Reading a Nanobody Interface on Quinol Monooxygenase

What does the binder see when it settles on this target? Mostly a greasy helical surface with one acidic and one basic residue set into it, and beside that a strand and a loop that offer backbone as well as side chains. The target is a bacterial quinol monooxygenase. The binder is a nanobody with three variable loops, CDR1 to CDR3. Every structure and outcome here is computed, not measured, so the laboratory could disagree.

Target sequence: MSDSKLYVIARVIASIDRIEETRELMVSLLEPTRRENGCIRYDLFQNRENPAEFTFIEEWQDQASLDAHLASPHIRDAIAKLPSLFVSGPVITLYDPVS
Starting nanobody sequence: EVKLVESGGGLVQPGGSLRLSCAASGSISTALLMGWYRQTPGKQRDLVADITGSGLTSYGDSVKGRFTISRDNTKNTVYLQMNSLKPEDTAVYYCYGLYPNRPGYWGQGTQVTVSS

Modelled complex:
Amino acid sequence: MSDSKLYVIARVIASIDRIEETRELMVSLLEPTRRENGCIRYDLFQNRENPAEFTFIEEWQDQASLDAHLASPHIRDAIAKLPSLFVSGPVITLYDPVS
Amino acid sequence: EVKLVESGGGLVQPGGSLRLSCAASGSISTALLMGWYRQTPGKQRDLVADITGSGLTSYGDSVKGRFTISRDNTKNTVYLQMNSLKPEDTAVYYCYGLYPNRPGYWGQGTQVTVSS
């Protein structure tokens, strides 16, 4: 039975007039998330050619750790703000490493 | 594409109960998170309750002990049981679903009004 790590990429595209507010919210998630049990990596990037696009690159120890993250107070608070900040909801994709 | 349709809203007296349903047009077994948010005019949406794919739940502080979220994967439906309703629970209630590989989805909302 595989107890594999989860590799996650989460991408959001902010409304053009909400880029700074979105950046502040996304940055505010970093420390609380990195303190979560089972968080191996949680890094935030802003697209150089499209500043409205933010991407998290994440690693989680197991599915239970990712589930707890999604139910956390800081993610709950972020979801409440989505309608006012984003063109569309976040896209979350799970990956397997190829090497 | 998953569509989310809320139902079960209405007018109820203080202290009463309502059960909201969020019916999904596709399987909810793959959802990372399903939940209920509520909104009053001029304000942003506030968390009411959510439930993860594994069944882990969370609640907004003002509804803890009074509201219960649950899901039935065989019916592709998420429920919100609302007990001991108060006038401050009056709002439009929205279902939210977060699925892998696609943007999150919001339902159209259902009105709950708590009034004597």

Residues are counted sequentially along each chain, not by an antibody scheme. On the target, the helical part includes Asp67, Ala68, Leu70, Ala71, Arg76, Ile79 and Leu82; the strand runs from Val91 to Leu94, next to Gly89 and Pro90. In the starting nanobody, CDR2 lies over Asp67 and the alanines, CDR3 covers Ile79, Leu82 and the strand, and CDR1 reaches Ile92. Framework residues Tyr37, Arg45, Leu47 and Trp106 also take part. This is the first working design.

1. Take p.Leu32Arg/p.Tyr59Phe. In CDR1, binder Leu32 rests against target Ile92; in CDR2, the backbone of Tyr59 hydrogen-bonds to target Arg76. I only have budget for variants that improve binding, so does this one qualify? Prediction: it doesn't; binding goes down. Arg32 lies on Leu70 and hydrogen-bonds to the backbone of Ile92, while Phe59 has no steady contact. A likely cost is placing a charge among greasy target residues, though the two substitutions are not separated. The working design stays.

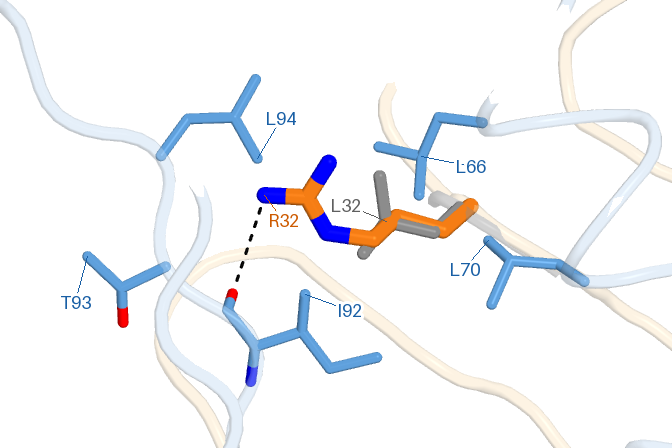
Close-up of p.Leu32Arg, with the old side chain gray, the new one orange and the target's residues, including Leu70 and Ile92, blue. Dashes in these pictures mark polar contacts in a single prediction; the text follows the consensus of the predictions, so the two can differ.

2. Now p.Leu32Glu/p.Leu33Gly/p.Pro103Phe. Leu32 covers Ile92, Leu33 lightly meets Leu70 and Ile79, and Pro103 in CDR3 sits on Gly89 and Val91. So if I introduce all three, does binding go down? Prediction: yes, it drops a long way. The model settles on no reliable arrangement, so new contacts cannot be read. An acid in a greasy setting is a plausible problem, but the blame cannot be divided. The working design is unchanged.

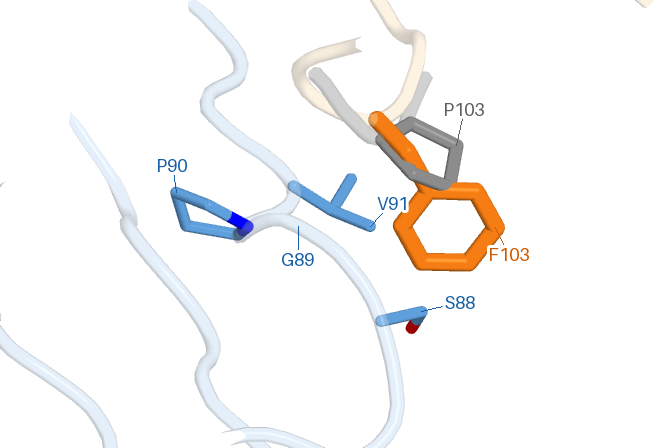
Close-up of p.Pro103Phe near target residues Gly89, Pro90 and Val91.

3. Consider p.Thr52Tyr/p.Tyr96Ile. Thr52 in CDR2 lies against Asp67, and Tyr96 in CDR3 covers Ile79 and Leu82. Is this variant a poorer binder of the target than the working design? Prediction: yes, a poorer binder. Tyr52 moves onto Leu70 and Ala71, but Ile96 keeps only a light touch on Ile79. Elsewhere, Ser58 gains a hydrogen bond to Arg76, Leu56 loses Ala71, and Leu98 trades Ile92 for Pro90. Isoleucine is smaller than tyrosine and probably covers less greasy surface. The working design remains.

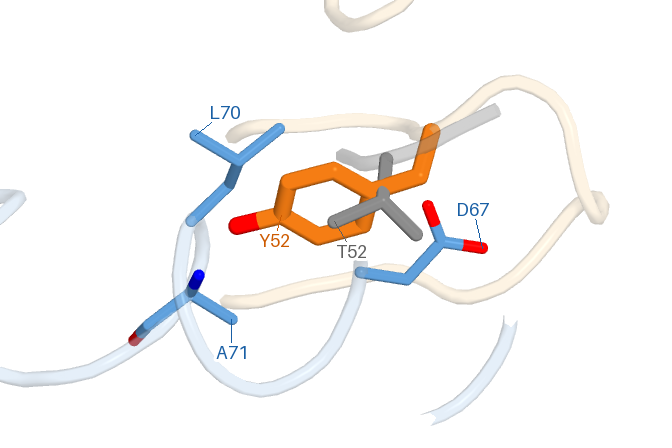
Close-up of p.Thr52Tyr near target residues Asp67, Leu70 and Ala71.

4. Next comes p.Leu56Phe/p.Tyr59Val, both in CDR2. Leu56 sits on Ala68 and Ala71; Tyr59 offers its backbone hydrogen bond to Arg76. Should this variant be avoided? Prediction: yes, binding drops. Phe56 touches Asp67 and Ala68 but leaves Ala71, and Val59 only grazes Arg76, without the hydrogen bond. The larger ring may suit the small alanines less well, though Val59 could share the cost. The working design is kept.

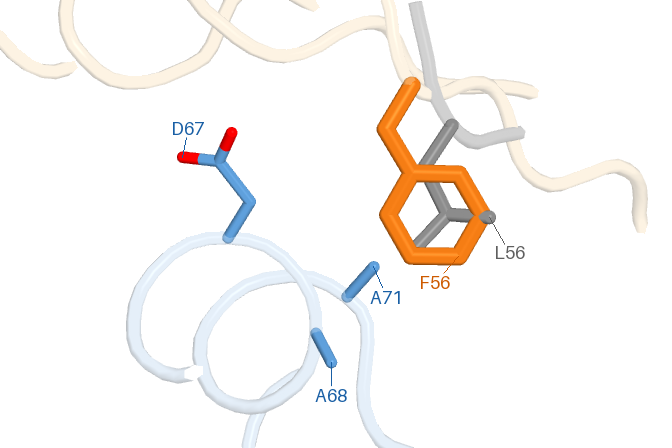
Close-up of p.Leu56Phe near target residues Asp67, Ala68 and Ala71.

5. Try p.Ser54Arg/p.Thr57Ile/p.Asn101Gly. Ser54 hydrogen-bonds to Asp67, and Thr57 has no steady contact. Asn101 in CDR3 pairs backbone to backbone with Ile92 and also hydrogen-bonds to Thr93. Pick the right word for this variant's binding: stronger or weaker? Prediction: stronger. Arg54 lies along Gln63 and Asp67, with its backbone hydrogen-bonded to Asp67. Thr52 and Ser58 gain hydrogen bonds to Asp67 and Arg76, while Tyr59 loses its own. Ile57 still has no steady contact, and Gly101 keeps the backbone pairing but not Thr93. A positive charge near acidic Asp67 probably helps, though nothing isolates it. All three substitutions enter the working design.

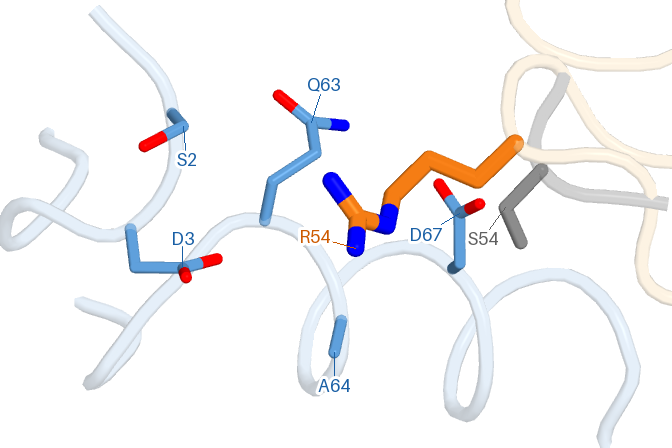
Close-up of p.Ser54Arg near target residues Gln63, Ala64 and Asp67.

6. From there, p.Arg54Ile/p.Tyr99Gly. Arg54 covers Gln63 and Asp67 and holds Asp67 through its backbone; Tyr99 in CDR3 lightly meets Ile92. After this change, how well does the binder bind? Prediction: probably less well than before. Ile54 keeps the backbone hydrogen bond and rests on Ala64 and Asp67, while Gly99 still brushes Ile92. Replacing a charged side chain with a greasy one beside Asp67 is a likely cost. The working design does not move.

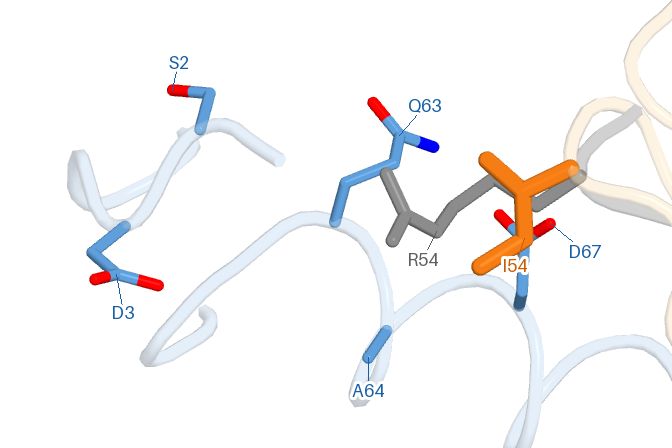
Close-up of p.Arg54Ile near target residues Gln63, Ala64 and Asp67.

7. What of p.Arg54Tyr/p.Gly101Val? Arg54 has the contacts just described, and Gly101 pairs its backbone with Ile92. If the budget covers only improvements, does this variant qualify? Prediction: it doesn't; binding goes down. Yet Tyr54 still lies on Gln63 and Asp67 with its backbone hydrogen bond, and Val101 keeps its pairing. The contacts do not explain the fall; losing the positive charge near Asp67 is one possibility. The working design stands.

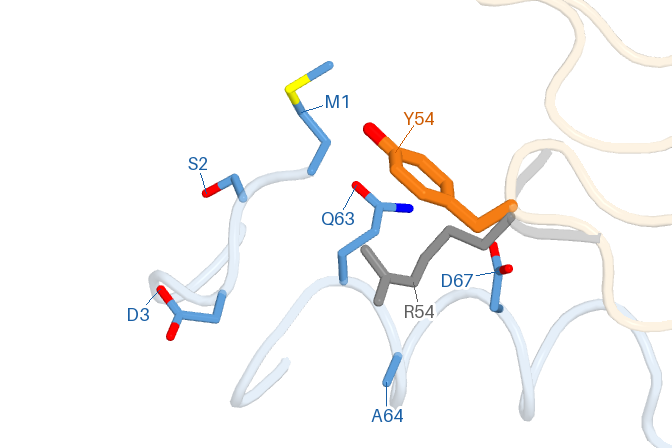
Close-up of p.Arg54Tyr near target residues Gln63, Ala64 and Asp67.

8. Now p.Asp50Glu/p.Gly101Ala. Asp50 in CDR2 only grazes Arg76 at this stage, and Gly101 pairs with the backbone of Ile92. So if I introduce both, does binding go down? Prediction: no, it holds about steady. Glu50 lies on Ala71 and Ala101 keeps the pairing, while Ser58 loses its hydrogen bond to Arg76 and Pro103 leaves Gly89. Alanine adds little bulk, which may be why position 101 tolerates it. With no gain, the working design is retained.

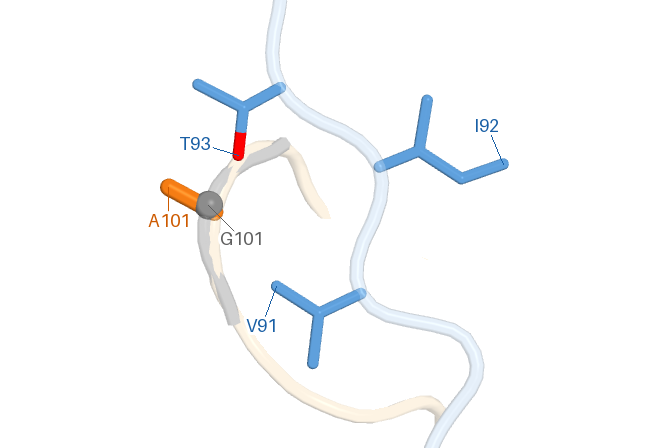
Close-up of p.Gly101Ala near target residues Val91, Ile92 and Thr93.

9. Then p.Leu98Tyr/p.Gly101Ile, both in CDR3. Leu98 rests on Ile92, and Gly101 holds the same residue through its backbone. Is this variant a poorer binder than the working design? Prediction: yes, far poorer. No dependable arrangement emerges, so the new contacts are unknown. Added bulk at two neighboring points on the strand may be hard to fit, but neither substitution can be singled out. The working design continues.

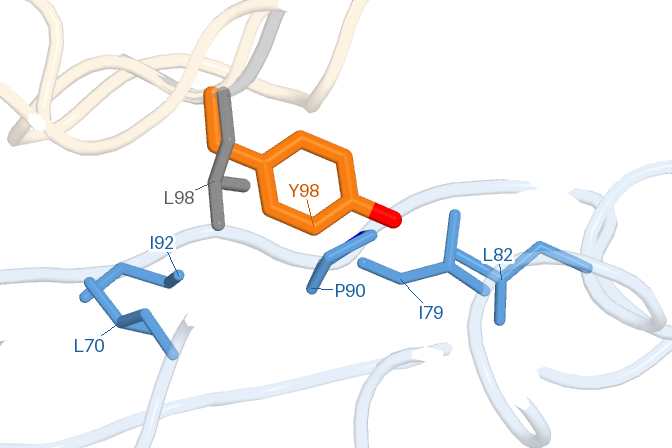
Close-up of p.Leu98Tyr near target residues Leu70, Ile79, Leu82, Pro90 and Ile92.

10. Look at p.Leu56Ile/p.Tyr99Trp. Leu56 covers Ala68 and Ala71, and Tyr99 lightly touches Ile92. Should this variant be avoided? Prediction: no, it boosts binding. Ile56 meets Asp67 as well as both alanines, and Trp99 still only brushes Ile92. Thr52 adds Ala71, Gly53 gains a backbone hydrogen bond to Asp67, and Pro103 leaves Gly89. A compact greasy side chain seems to suit the alanines, although Trp99 may contribute. Both substitutions join the working design.

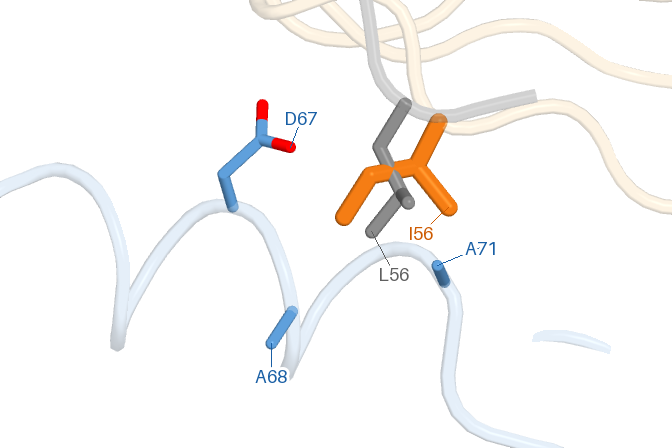
Close-up of p.Leu56Ile near target residues Asp67, Ala68 and Ala71.

11. Consider p.Ile56Val/p.Pro100Ala. Ile56 spans Asp67, Ala68 and Ala71; Pro100 in CDR3 lightly meets Ile92. Stronger or weaker: which word fits this variant's binding? Prediction: weaker. Val56 merely grazes Ala71, and Ala100 lightly meets Ile92 and Leu94. Arg54 gains a salt bridge with Asp67, but Thr52 loses its hydrogen bond there and its hold on Ala71, and Gly53 loses its backbone bond. Valine is smaller and probably covers too little. The working design stays put.

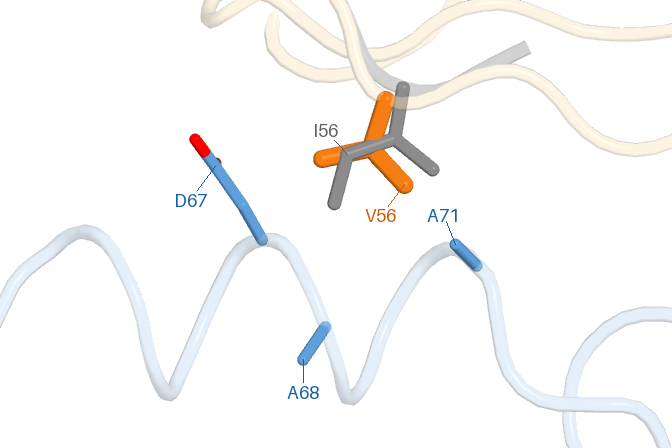
Close-up of p.Ile56Val near target residues Asp67, Ala68 and Ala71.

12. Next, p.Thr52Glu/p.Arg54His/p.Ser58Tyr, all in CDR2. Thr52 hydrogen-bonds to Asp67 and covers Leu70 and Ala71. Arg54 lies on Gln63, Ala64 and Asp67, with its backbone bonded to Asp67, and Ser58 rests on Arg76. After this change, how well does the binder bind? Prediction: probably much less well. Glu52 sets a second negative charge near Asp67. His54 does hydrogen-bond to Asp67, Tyr58 still covers Arg76, and Asp50 forms a salt bridge with Arg76, but Gly53 loses its bond and Ile56 leaves Ala68. Repulsion between the acids is the likeliest cost. The working design is untouched.

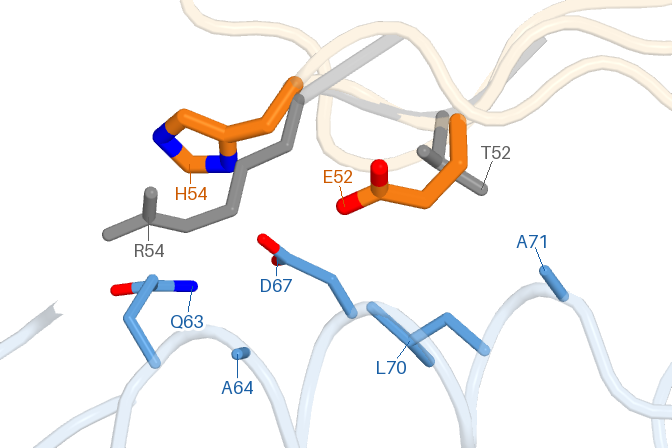
Close-up of p.Thr52Glu/p.Arg54His near target residues Gln63, Asp67, Leu70 and Ala71.

13. Now p.Leu32Ile/p.Gly101Gln/p.Pro103Tyr. Leu32 covers Ile92, Gly101 pairs with its backbone, and Pro103 sits on Val91. Would this variant earn a place in a budget reserved for better binding? Prediction: it wouldn't; binding falls sharply. The model again gives no trustworthy arrangement. Larger side chains at 101 and 103 may crowd the strand, but the three effects cannot be separated. The working design holds.

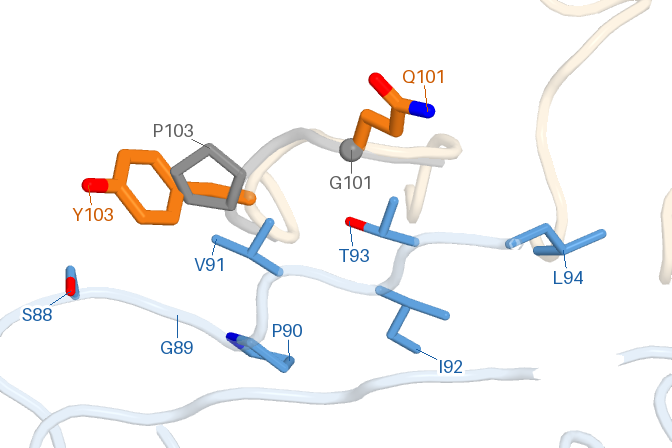
Close-up of p.Gly101Gln/p.Pro103Tyr near target residues Gly89, Val91, Ile92 and Thr93.

14. Try p.Arg54Gln/p.Pro100Val/p.Gly104Ala. Arg54 covers Gln63, Ala64 and Asp67, Pro100 lightly meets Ile92, and Gly104 in CDR3 pairs backbone to backbone with Pro90. So if I introduce these, does binding go down? Prediction: no, it stays about level. Gln54 keeps Gln63, Asp67 and the backbone bond; Val100 lies on Leu94; Ala104 keeps its pairing and covers Pro90. A polar side chain may partly stand in for arginine, unless the other substitutions offset a loss. The working design is not replaced.

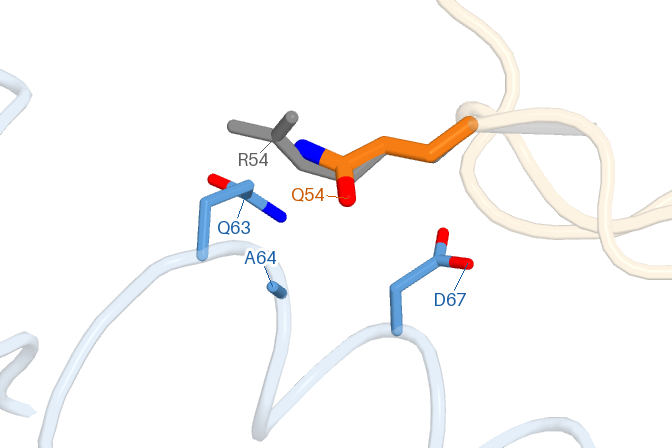
Close-up of p.Arg54Gln near target residues Gln63, Ala64 and Asp67.

15. What about p.Ser58Gly/p.Gly104Ser? Ser58 rests on Arg76, and Gly104 pairs with the backbone of Pro90. Is this variant a poorer binder than the working design? Prediction: no, it is a better binder. Gly58 only skims Arg76, Ser104 keeps the pairing, and Asp50 now forms a salt bridge with Arg76. That meeting of opposite charges may account for the gain, though the contribution of each substitution is unresolved. Both are carried into the working design.

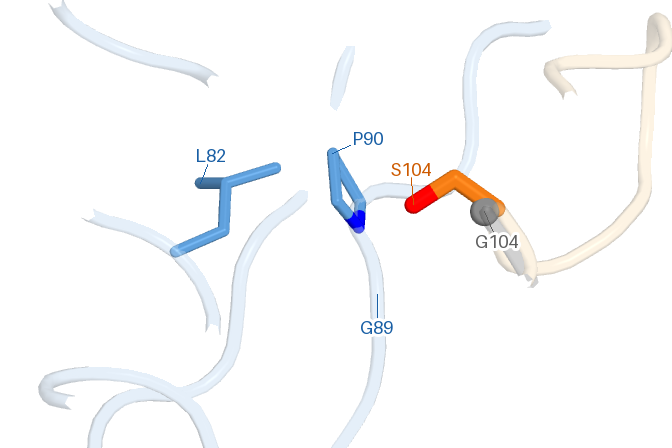
Close-up of p.Gly104Ser near target residues Leu82, Gly89 and Pro90.

16. Return to position 50 with p.Asp50Glu/p.Gly58Ala/p.Arg102Lys. Asp50 now has its salt bridge with Arg76, Gly58 skims the same residue, and Arg102 in CDR3 lightly meets Pro90, Val91 and Ile92. Should this variant be avoided? Prediction: yes, binding drops. Glu50 only brushes Leu70, Ala71 and Arg76, and the salt bridge is gone. Ala58 and Lys102 make light contacts, and Ile56 leaves Ala71. Losing the charge pairing is a likely cause; the same glutamate was neutral when there was no salt bridge to lose. The working design persists.

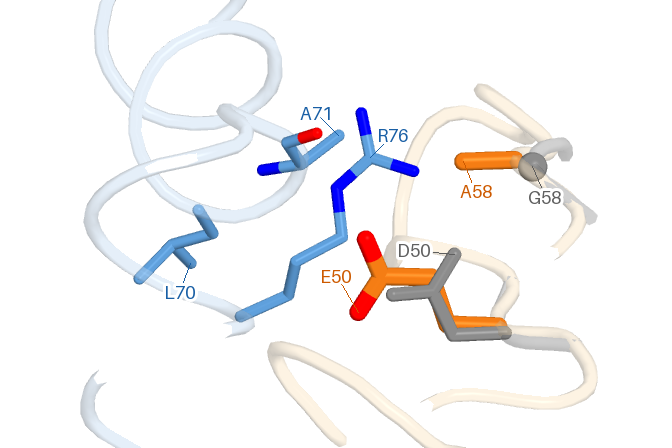
Close-up of p.Asp50Glu/p.Gly58Ala near target residues Leu70, Ala71 and Arg76.

17. Take p.Leu32Phe/p.Gly53Tyr/p.Gly101Trp. Leu32 covers Ile92, Gly53 lightly meets Asp67, and Gly101 pairs with the backbone of Ile92. Which word describes this variant's binding, stronger or weaker? Prediction: weaker. Phe32 reaches Leu70, Ile92 and Leu94, Tyr53 lies on Gln63, and Trp101 keeps its pairing while adding Thr93. These contacts look richer, so they do not explain the result. The working design is unchanged.

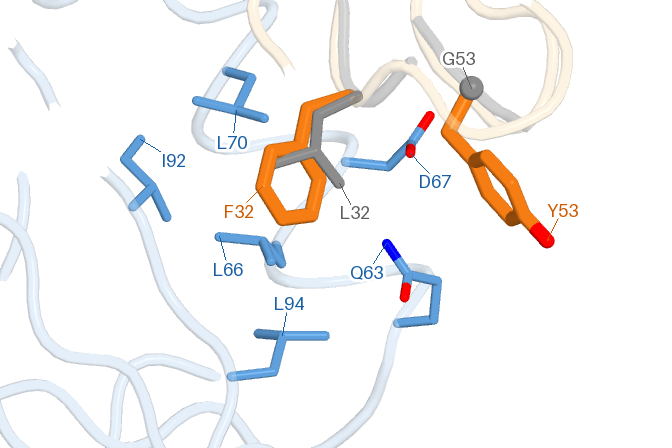
Close-up of p.Leu32Phe/p.Gly53Tyr near target residues Gln63, Asp67, Leu70, Ile92 and Leu94.

The best design overall is therefore the one reached with p.Ser58Gly/p.Gly104Ser, which also carries Arg54, Ile56, Ile57, Trp99 and Gly101. It is predicted to bind far better than the start.

Final nanobody sequence: EVKLVESGGGLVQPGGSLRLSCAASGSISTALLMGWYRQTPGKQRDLVADITGRGIIGYGDSVKGRFTISRDNTKNTVYLQMNSLKPEDTAVYYCYGLWPGRPSYWGQGTQVTVSS

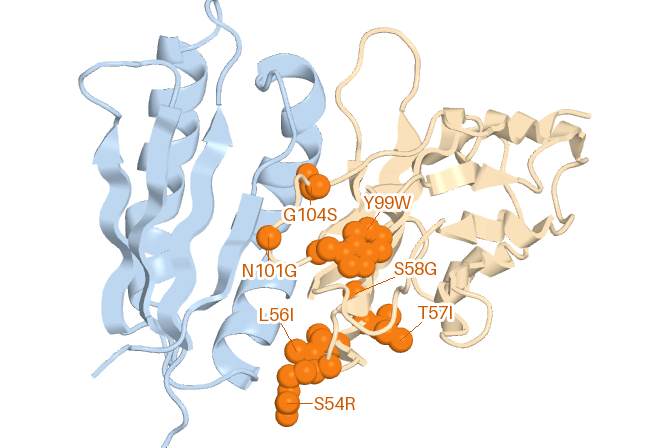
The whole final complex, with the target pale blue, the binder pale orange and the side chains that differ from the start shown as orange spheres.

What does this target want from a binder? Around Asp67, the predictions favor threonine at 52 and a long polar side chain at 54: arginine is best supported, glutamine may serve, and a second acid nearby looks risky. Over Ala68 and Ala71, position 56 favors isoleucine, with leucine, phenylalanine and valine all faring less well in their pairings. For Arg76, aspartate at 50 suits, especially once the salt bridge forms.

On the greasy side, the predictions favor Tyr96 over Ile79 and Leu82, and leucine at 32 and 98 against Ile92; every replacement tried at these positions came in a weaker variant, always with company. Along the strand and loop, small residues at 101 and 104 keep the backbone pairings with Ile92 and Pro90. Glycine or alanine is the safer choice at 101, and proline at 103 is safer than a large aromatic ring. Tyr37, Arg45, Leu47 and Trp106 also support the modelled interface, but they were never varied, so their importance remains untested.